# An antibody Fv against the helical face of ribonuclease P

The binder covers a largely helical surface of ribonuclease P from Lactobacillales. Two helical stretches near the start of the chain present leucine, tyrosine and alanine side chains, with polar and acidic residues alongside them and in nearby loops.

Target sequence: MFSQINHYLLYQGLKYVKPEKSGTEADAMRAFKAQGQAARAEMRNLSKALSQDLPGFKMDRVSNWANQAQIGRPHFWTYFHAIDDNYDEVGFAIRLYGQQDDFGISVEVSFIERKKSDETLAKQAKVLDVPITEPLYYWVQENGESHREEGTESNRQKLLEELADGNIRKVLVKKDIPMTETMTIQELVPKLLEAFRDLFPYYEATKK

Starting antibody Fv: VH: QITLKESGPTLVKPTQTLTLTCTFSGFDVSESYDIVSWIRQPPGKALEWLASINFDGRKIYNPSLKSRLTVTKDTSKNQVVLTMTNMDPVDTATYYCARGLVLFIEYWGQGTLVTVSS VL: DIQMTQSPSSLSTSVGDRVTITCRASQDLGYFLAWYQQKPGKAPKLLIYDAKKLYSGVASRFSGSGSGTDFTFTISSLQPEDVATYFCQQAYRLRLTFGQGTKLEIK

Folding the sequences together gives this model.
């Protein structure tokens, strides 16, 4: 059941002001924070359940319900790293996407942005060494902007050329798993595990 | 002090287009993370939500009325505007603008009675 | 859309009495429900949000309870100034829907 997440998706981008500083908005700000914390708790519960079925991996903390600028961010994420890895290494993540009533979880082979090194990026780029087919796709950063590239061999060859030319450095591979507010963790975890299995060859490529 | 004030015609003829303006005081809609809604109440009947516009400009309309409604935000005038086409006597109601940061509504305008008669 | 059904449609009782009004939703709202007071010729006034929380400046004789699909609004000791129509609102989805209201009168 993911009703708190579904509700909180409406508030993406809303700015939180501490109630004692918000004047007549204090009640609304208390409600906003409580809703964000409840949605985060649902993501934490999903992440913990998933982690129990990933025995070689350690779970990082679920992202905060608001960013450093106090802007609501309902697209929560959770990273998973191999038990013996440092947090600057390539791992997996699950990440919420979408809007109220049209949302899901992306599973991705990726890294923690603020912990990355040039070595991290070089290892991550090896996802392009593995043949790909839809519904897997790439998430590519070019000129500071990120965009989707469909998981086709044509796009893989294009991205290999752009990598060699130095036009891109960051390439993730992802699979989207749609969900609903009434879906149970028991229904969703098997679908997420299937996505992990589909992505595992890309993850393995980053370790070589 | 935050206030909302509806303005526009109080009498319209059938088939005419109604334009209502909500003017805000006590905050700036360009610097606010509000959800602004238009809600009407026919005499002696329940409140009916018409449309909303949120802080990032996304618009949502009542599906039964969507072809007749347009909501816009004019940040330079600190206003939100509702346009409703093809008015009919059944649309006679008090029209409210309403504002909240979340889905419960903290601030309501006084309302304006719009009578639609031939 | 989420249907909101209130009971009763009208109520006549005495000053000092306990008043109870119920609201049922067509789907699970969690706790995302608000209660309003509307006096004749006036805009609605928020009393209760998130099913149970008293809005700032609202008298403590007003309260709310419930979750999911069944919600209750209570006035612990009715006062003359409480003559109004009371209605619930689902605060779960942006397509806002309201209960039809309960008209409260004093005998």
């Amino acid at each position: 059941m993911f009703s708190q997440i579904n509700h909180y998706l409406l508030y993406q981008g809303l700015k939180y002001v501490k109630p004692e500083k918000s004047g007549t908005e204090a009640d609304a700000m208390r409600a906003f924070k409580a809703q964000g914390q409840a949605a985060r708790a649902e993501m934490r519960n999903l992440s913990k359940a998933l982690s129990q079925d990933l025995p070689g991996f350690k779970m990082d903390r679920v992202s905060n319900w608001a960013n450093q600028a106090q802007i609501g961010r309902p697209h929560f994420w959770t990273y998973f790293h191999a038990i013996d890895d440092n947090y600057d290494e390539v791992g997996f993540a699950i990440r919420l996407y979408g809007q109220q009533d049209d949302f899901g979880i992306s599973v991705e082979v990726s890294f923690i942005e603020r912990k990355k090194s040039d070595e991290t990026l070089a290892k991550q780029a090896k996802v392009l060494d593995v043949p790909i087919t839809e519904p897997l796709y790439y998430w590519v950063q070019e000129n500071g902007e990120s965009h989707r590239e469909e998981g086709t061999e044509s796009n893989r060859q294009k991205l290999l050329e752009e990598l060699a030319d130095g036009n891109i450095r960051k390439v993730l591979v992802k699979k989207d798993i749609p969900m609903t507010e009434t879906m149970t963790i028991q229904e969703l975890v098997p679908k997420l595990l299937e996505a992990f299995r589909d992505l595992f060859p890309y993850y393995e490529a980053t370790k070589k | 002090q935050i206030t909302l004030k509806e303005s526009g015609p109080t009498l319209v003829k059938p088939t005419q287009t109604l334009t209502l303006t909500c003017t805000f005081s006590g905050f700036d809609v360009s610097e606010s993370y509000d959800i602004v809604s238009w809600i009407r109440q026919p005499p002696g009947k329940a409140l009916e939500w018409l449309a909303s516009i949120n802080f990032d400009g996304r618009k949502i309309y009542n599906p039964s009325l969507k072809s007749r409604l347009t909501v816009t935000k004019d940040t330079s005038k600190n206003q939100v505007v509702l346009t409703m086409t093809n008015m009919d006597p059944v649309d006679t109601a008090t029209y409210y603008c309403a504002r909240g940061l979340v889905l419960f509504i903290e601030y309501w305008g006084q309302g304006t009675l719009v009578t639609v008669s031939s | 859309d989420i249907q909101m059904t209130q009971s009763p449609s009208s109520l006549s009782t005495s000053v000092g009495d306990r008043v109870t009004i119920t609201c049922r939703a067509s789907q699970d709202l969690g706790y995302f429900l608000a209660w309003y007071q509307q006096k004749p010729g006036k805009a609605p006034k928020l009393l209760i949000y998130d099913a149970k929380k008293l809005y700032s400046g609202v008298a403590s004789r007003f309260s709310g309870s419930g979750s999911g699909t069944d919600f209750t609004f209570t006035i612990s000791s009715l006062q003359p100034e409480d003559v109004a129509t009371y209605f619930c609102q689902q605060a779960y989805r942006l397509r806002l829907t309201f209960g039809q209201g309960t008209k409260l009168e004093i005998k």

Binder residues carry H: for the heavy chain or L: for the light chain, while target residues have no prefix. Numbering is sequential along each chain. All structures and outcomes here come from computation, with nothing measured by experiment.

## CDR-H3 and CDR-L3 against the helices

What happens with isoleucine in place of H:Phe104 and threonine in place of L:Ala91?

Prediction: This mutant is predicted to bind worse than the start. H:Phe104 lies against Ala28 and Ala31, while L:Ala91 only grazes His7. The mutant cannot be placed reliably on the target, so its contacts are unknown, and neither change can be blamed alone.

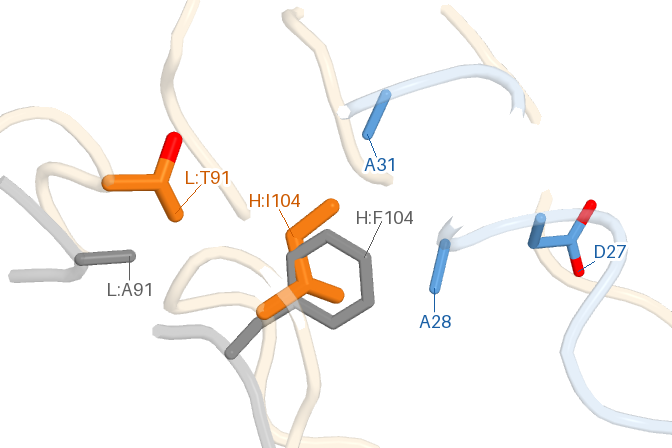
Isoleucine in place of H:Phe104 and threonine in place of L:Ala91, with old side chains gray, new ones orange, and the target's Asp27, Ala28 and Ala31 blue. Each close-up shows one of several predicted models, with close polar atoms joined by dashes; the text counts only contacts that most of the models share.

How does methionine fare in place of L:Leu94?

Prediction: Predicted binding is reduced. The leucine rests on Leu10, and the methionine mutant has no dependable modelled position. Both side chains are hydrophobic, so leucine's branched, less flexible shape may be what matters.

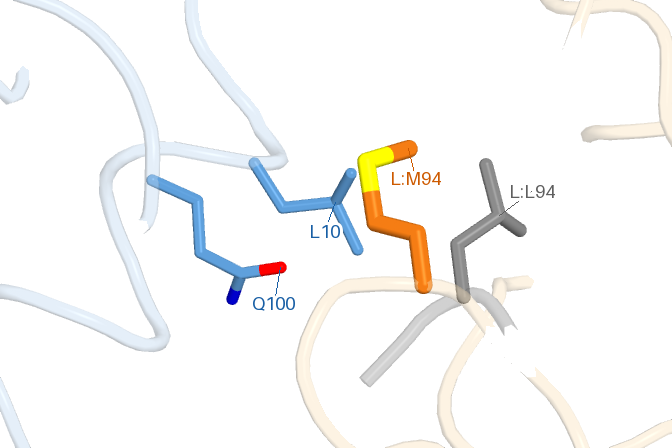
Methionine in place of L:Leu94, overlaid on the earlier design's pose, with Leu10 and Gln100.

What about serine in place of L:Tyr92?

Prediction: The mutant is predicted to bind far better and becomes the running best. Tyrosine lies against His7 and Glu181 and hydrogen-bonds to the latter. Serine gives up those contacts, keeps the backbone hydrogen bond to His7 and adds another to Gln100. L:Arg93 also settles against Gln100, while L:Phe32 leaves Gln4. The smaller residue may let CDR-L3 sit closer to the target's loop.

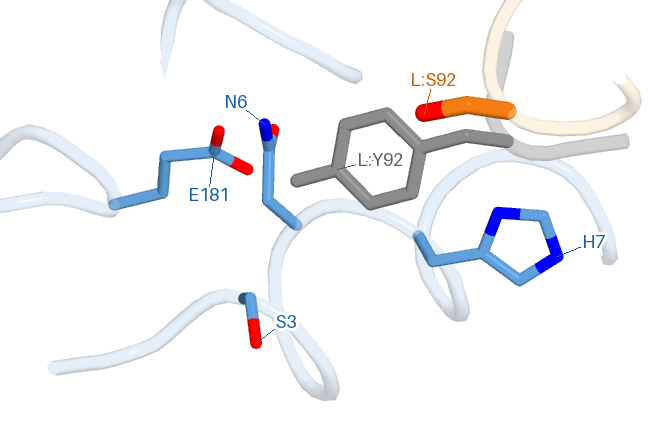
Serine in place of L:Tyr92, with Ser3, Asn6, His7 and Glu181.

What does tyrosine do in place of H:Val102?

Prediction: The change is computed to be strongly unfavorable. Valine fits against Tyr11, whereas the mutant yields no trustworthy complex. A large ring may not fit the space that valine occupies.

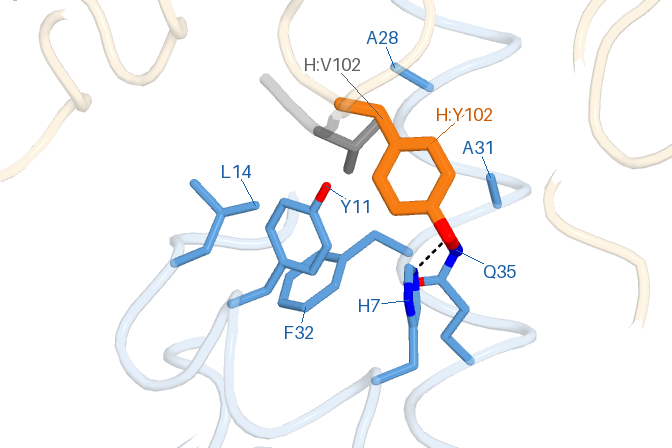
Tyrosine in place of H:Val102, with target residues including Tyr11, Leu14 and Phe32.

## The surfaces around Asp27 and Leu10

What is the effect of arginine in place of L:Tyr49?

Prediction: This is a much poorer predicted binder than the running best. The framework tyrosine hydrogen-bonds to Asp27 and lies against both Asp27 and Ala31. Arginine still touches Ala31 but bonds to the backbone of Asp27, without the salt bridge its charge might suggest. L:Ser56 also loses a hydrogen bond to Asp27, and H:Leu101 loses contact with Glu25, so the disturbance appears to spread.

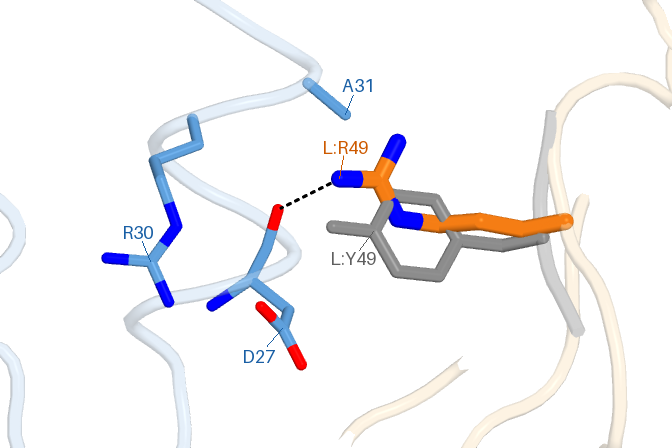
Arginine in place of L:Tyr49, with Asp27, Arg30 and Ala31.

How does a mutant fare with lysine in place of H:Leu103 and tryptophan in place of L:Tyr55?

Prediction: Predicted binding is sharply reduced. H:Leu103 contacts Leu10 and bonds through its backbone to Tyr11, while L:Tyr55 leans on Asp27. No reliable arrangement emerges for the mutant. A charge at a hydrophobic contact could be costly, as could the larger ring, but the two effects cannot be separated.

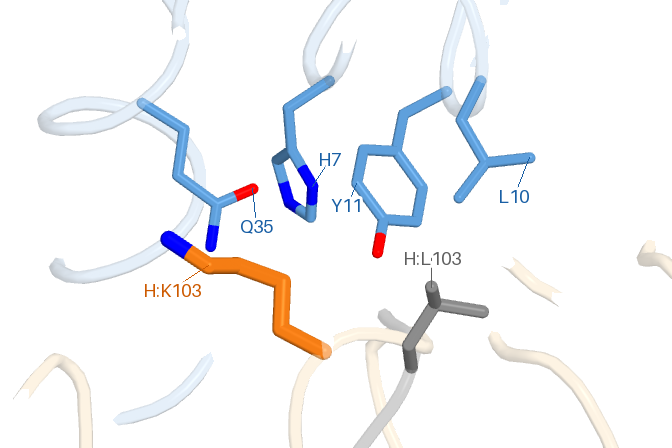
Lysine in place of H:Leu103, with His7, Leu10, Tyr11 and Gln35.

What follows from valine in place of L:Ala91?

Prediction: The mutant is far inferior by the score. Alanine hardly reaches His7, and the valine mutant's placement is uncertain, so target contacts explain little. Valine and the earlier threonine both branch close to the backbone, which may crowd the binder's own loops.

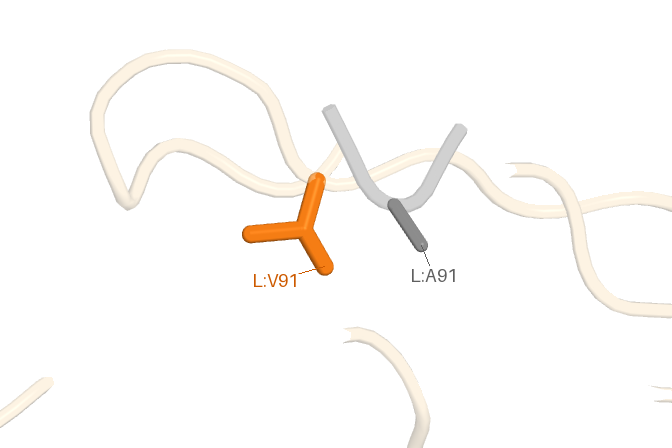
Valine in place of L:Ala91, overlaid on the earlier design's pose, with no target residue near enough to draw.

And tyrosine in place of H:Arg58?

Prediction: It is predicted to bind far worse. This CDR-H2 arginine only brushes Gln99, and tyrosine finds no lasting contact with the target. Nearby, H:Phe55 loses its hold on Leu14. That suggests an indirect effect on the loop, though the contacts hardly explain so large a drop.

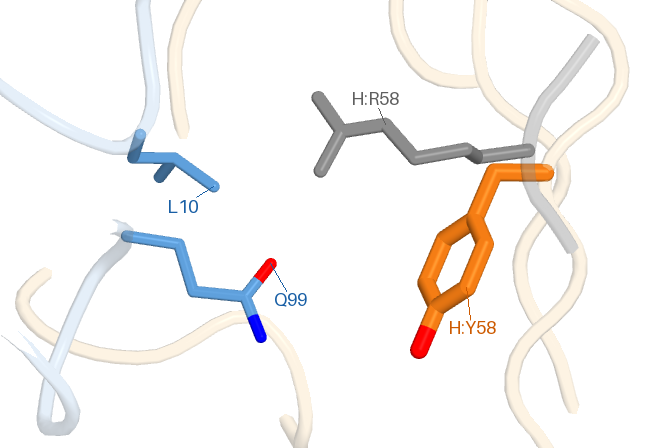
Tyrosine in place of H:Arg58, with Leu10 and Gln99.

What happens with proline in place of L:Tyr49?

Prediction: This change is computed to be highly unfavorable. The mutant has no credible modelled complex to inspect. Proline lacks the aromatic ring and hydroxyl that tyrosine offers to Asp27 and Ala31, and it may also distort the framework backbone.

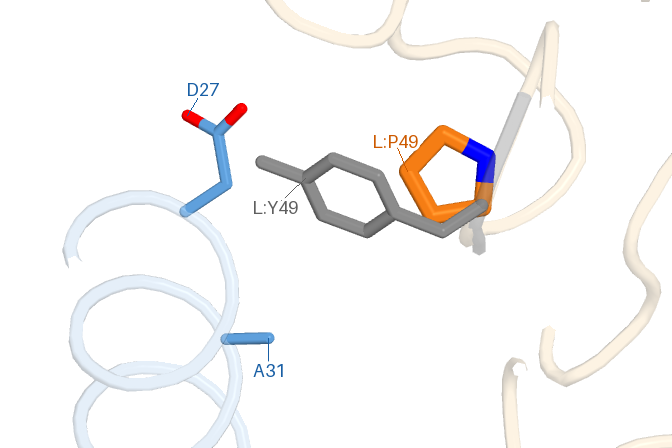
Proline in place of L:Tyr49, with Asp27 and Ala31.

What comes of glycine in place of H:Arg58 together with arginine in place of L:Ser92?

Prediction: The pair gives a much poorer predicted binder. In the running best, H:Arg58 skims Gln99 and the backbone of L:Ser92 bonds to His7 and Gln100. The mutant's contacts cannot be assigned with confidence. Glycine might loosen CDR-H2, or arginine might crowd CDR-L3, but neither is tested alone.

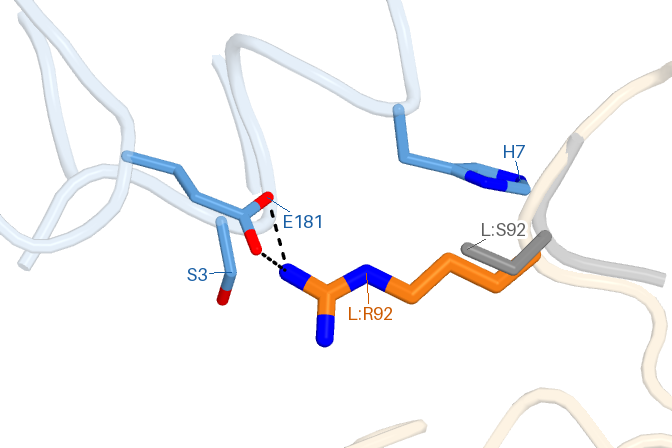
Arginine in place of L:Ser92, with Ser3, His7 and Glu181.

How does phenylalanine do in place of H:Val102?

Prediction: Predicted binding is greatly reduced. As with tyrosine, there is no dependable model of what replaces valine's contact with Tyr11. Since phenylalanine has no hydroxyl, the bulk of the ring is the likelier shared problem.

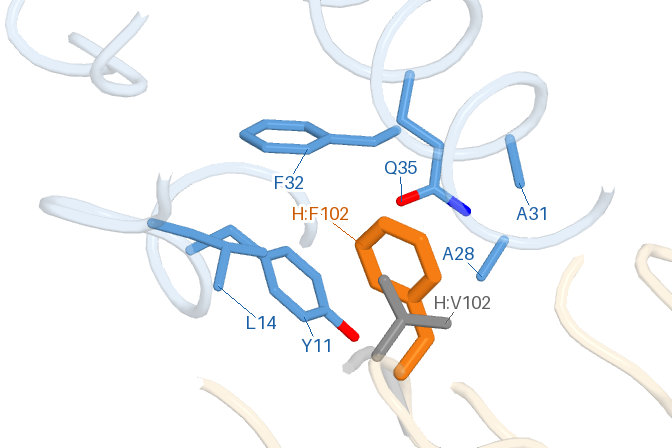
Phenylalanine in place of H:Val102, with target residues including Tyr11, Ala28 and Phe32.

## The flanks at Gln4 and Leu14

What does serine do in place of L:Gly30?

Prediction: Predicted binding is improved, and the change joins L:Ser92 in the running best. Glycine makes no persistent target contact, whereas serine hydrogen-bonds to Gln4. A short hydroxyl side chain seems well matched to this polar end of the helix.

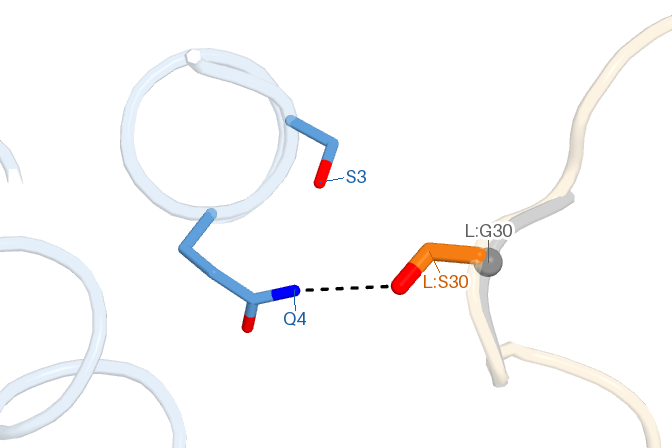
Serine in place of L:Gly30, with Ser3 and Gln4.

What about tryptophan in place of H:Asn54 with valine in place of H:Leu101?

Prediction: The mutant is superior by the score, and both changes are carried forward. Asparagine has no steady partner on the target, but tryptophan lies against Leu10 and Tyr11. Valine keeps leucine's contacts with Glu25 and Ala28 and adds Leu14 and Met29, while L:Tyr31 slips away from Gln4. Fuller coverage of hydrophobic surface plausibly explains the gain, though each change's share is unknown.

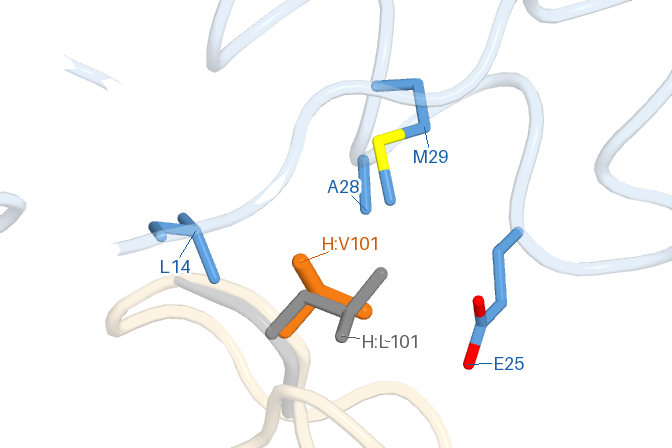
Valine in place of H:Leu101, with Leu14, Glu25, Ala28 and Met29.

What is the effect of asparagine in place of H:Tyr33 and glutamine in place of L:Tyr31?

Prediction: Together they are computed to be favorable, giving a new running best. Asparagine retains the contacts with Leu14 and Lys15 and adds a hydrogen bond to the Lys15 backbone. Glutamine hydrogen-bonds to Gln4, which the tyrosine scarcely reaches, and H:Phe55 gains contact with Tyr11. Amides may meet these polar groups more readily than rings do, but the credit belongs to the pair.

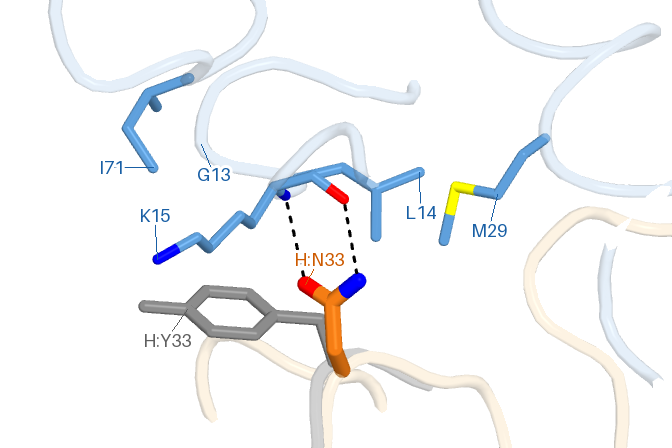
Asparagine in place of H:Tyr33, with target residues including Gly13, Leu14 and Lys15.

## The contacts at Ala31 and His7

What follows from tyrosine in place of H:Phe104 and isoleucine in place of L:Ser92?

Prediction: This mutant is predicted to bind worse, so neither change is kept. Tyrosine stays on Ala31 and hydrogen-bonds to the Asp27 backbone but loses phenylalanine's contact with Ala28. Isoleucine preserves the backbone bonds to His7 and Gln100. Either the lost packing or the added bulk in CDR-L3 could outweigh the new bond.

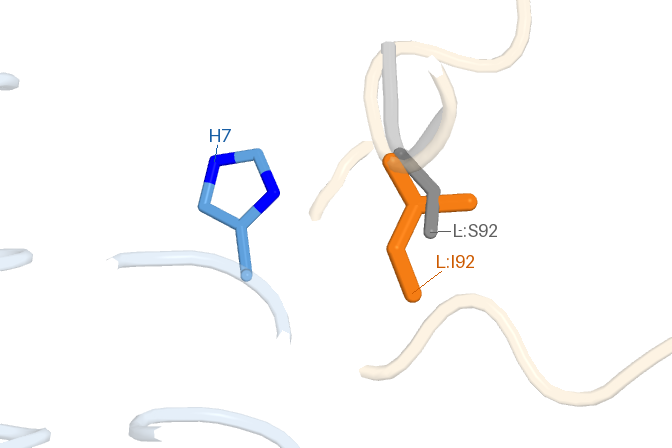
Isoleucine in place of L:Ser92, with His7.

## The interface as a whole

The best design overall combines H:Asn33, H:Trp54, H:Val101, L:Ser30, L:Gln31 and L:Ser92, and it is predicted to bind far better than the start.

Final sequence: VH: QITLKESGPTLVKPTQTLTLTCTFSGFDVSESNDIVSWIRQPPGKALEWLASIWFDGRKIYNPSLKSRLTVTKDTSKNQVVLTMTNMDPVDTATYYCARGVVLFIEYWGQGTLVTVSS VL: DIQMTQSPSSLSTSVGDRVTITCRASQDLSQFLAWYQQKPGKAPKLLIYDAKKLYSGVASRFSGSGSGTDFTFTISSLQPEDVATYFCQQASRLRLTFGQGTKLEIK

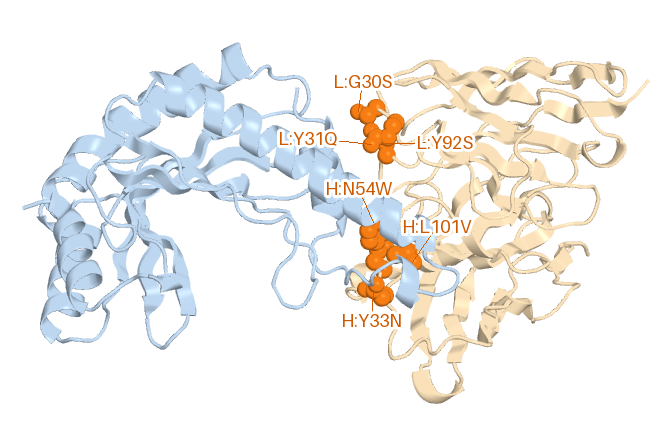
The whole final complex, with the target pale blue, the binder pale orange and side chains that differ from the start as orange spheres.

The predictions favor hydrophobic coverage of Leu10, Tyr11, Leu14, Ala28 and Ala31. Aliphatic side chains supply it at H:Val101, H:Val102, H:Leu103 and L:Leu94, and aromatic ones at H:Trp54, H:Phe55 and H:Phe104.

Around this patch, the favored design matches polar groups. H:Arg99 forms a salt bridge with Glu25, L:Arg93 pairs with Asp101 and Glu181, and L:Tyr49, L:Tyr55 and L:Ser56 engage Asp27. Hydroxyl and amide groups suit the flanks, where L:Ser30 now bonds to Ser3, L:Gln31 to Gln4 and H:Asn33 to the Lys15 backbone. A small residue is preferred at L:Ser92, which bonds through its backbone.

The predictions also favor keeping L:Tyr49 and H:Arg58, the latter bonding to the Leu10 backbone in the final complex. They argue against aromatic rings in place of H:Val102, branching in place of L:Ala91 and methionine in place of L:Leu94.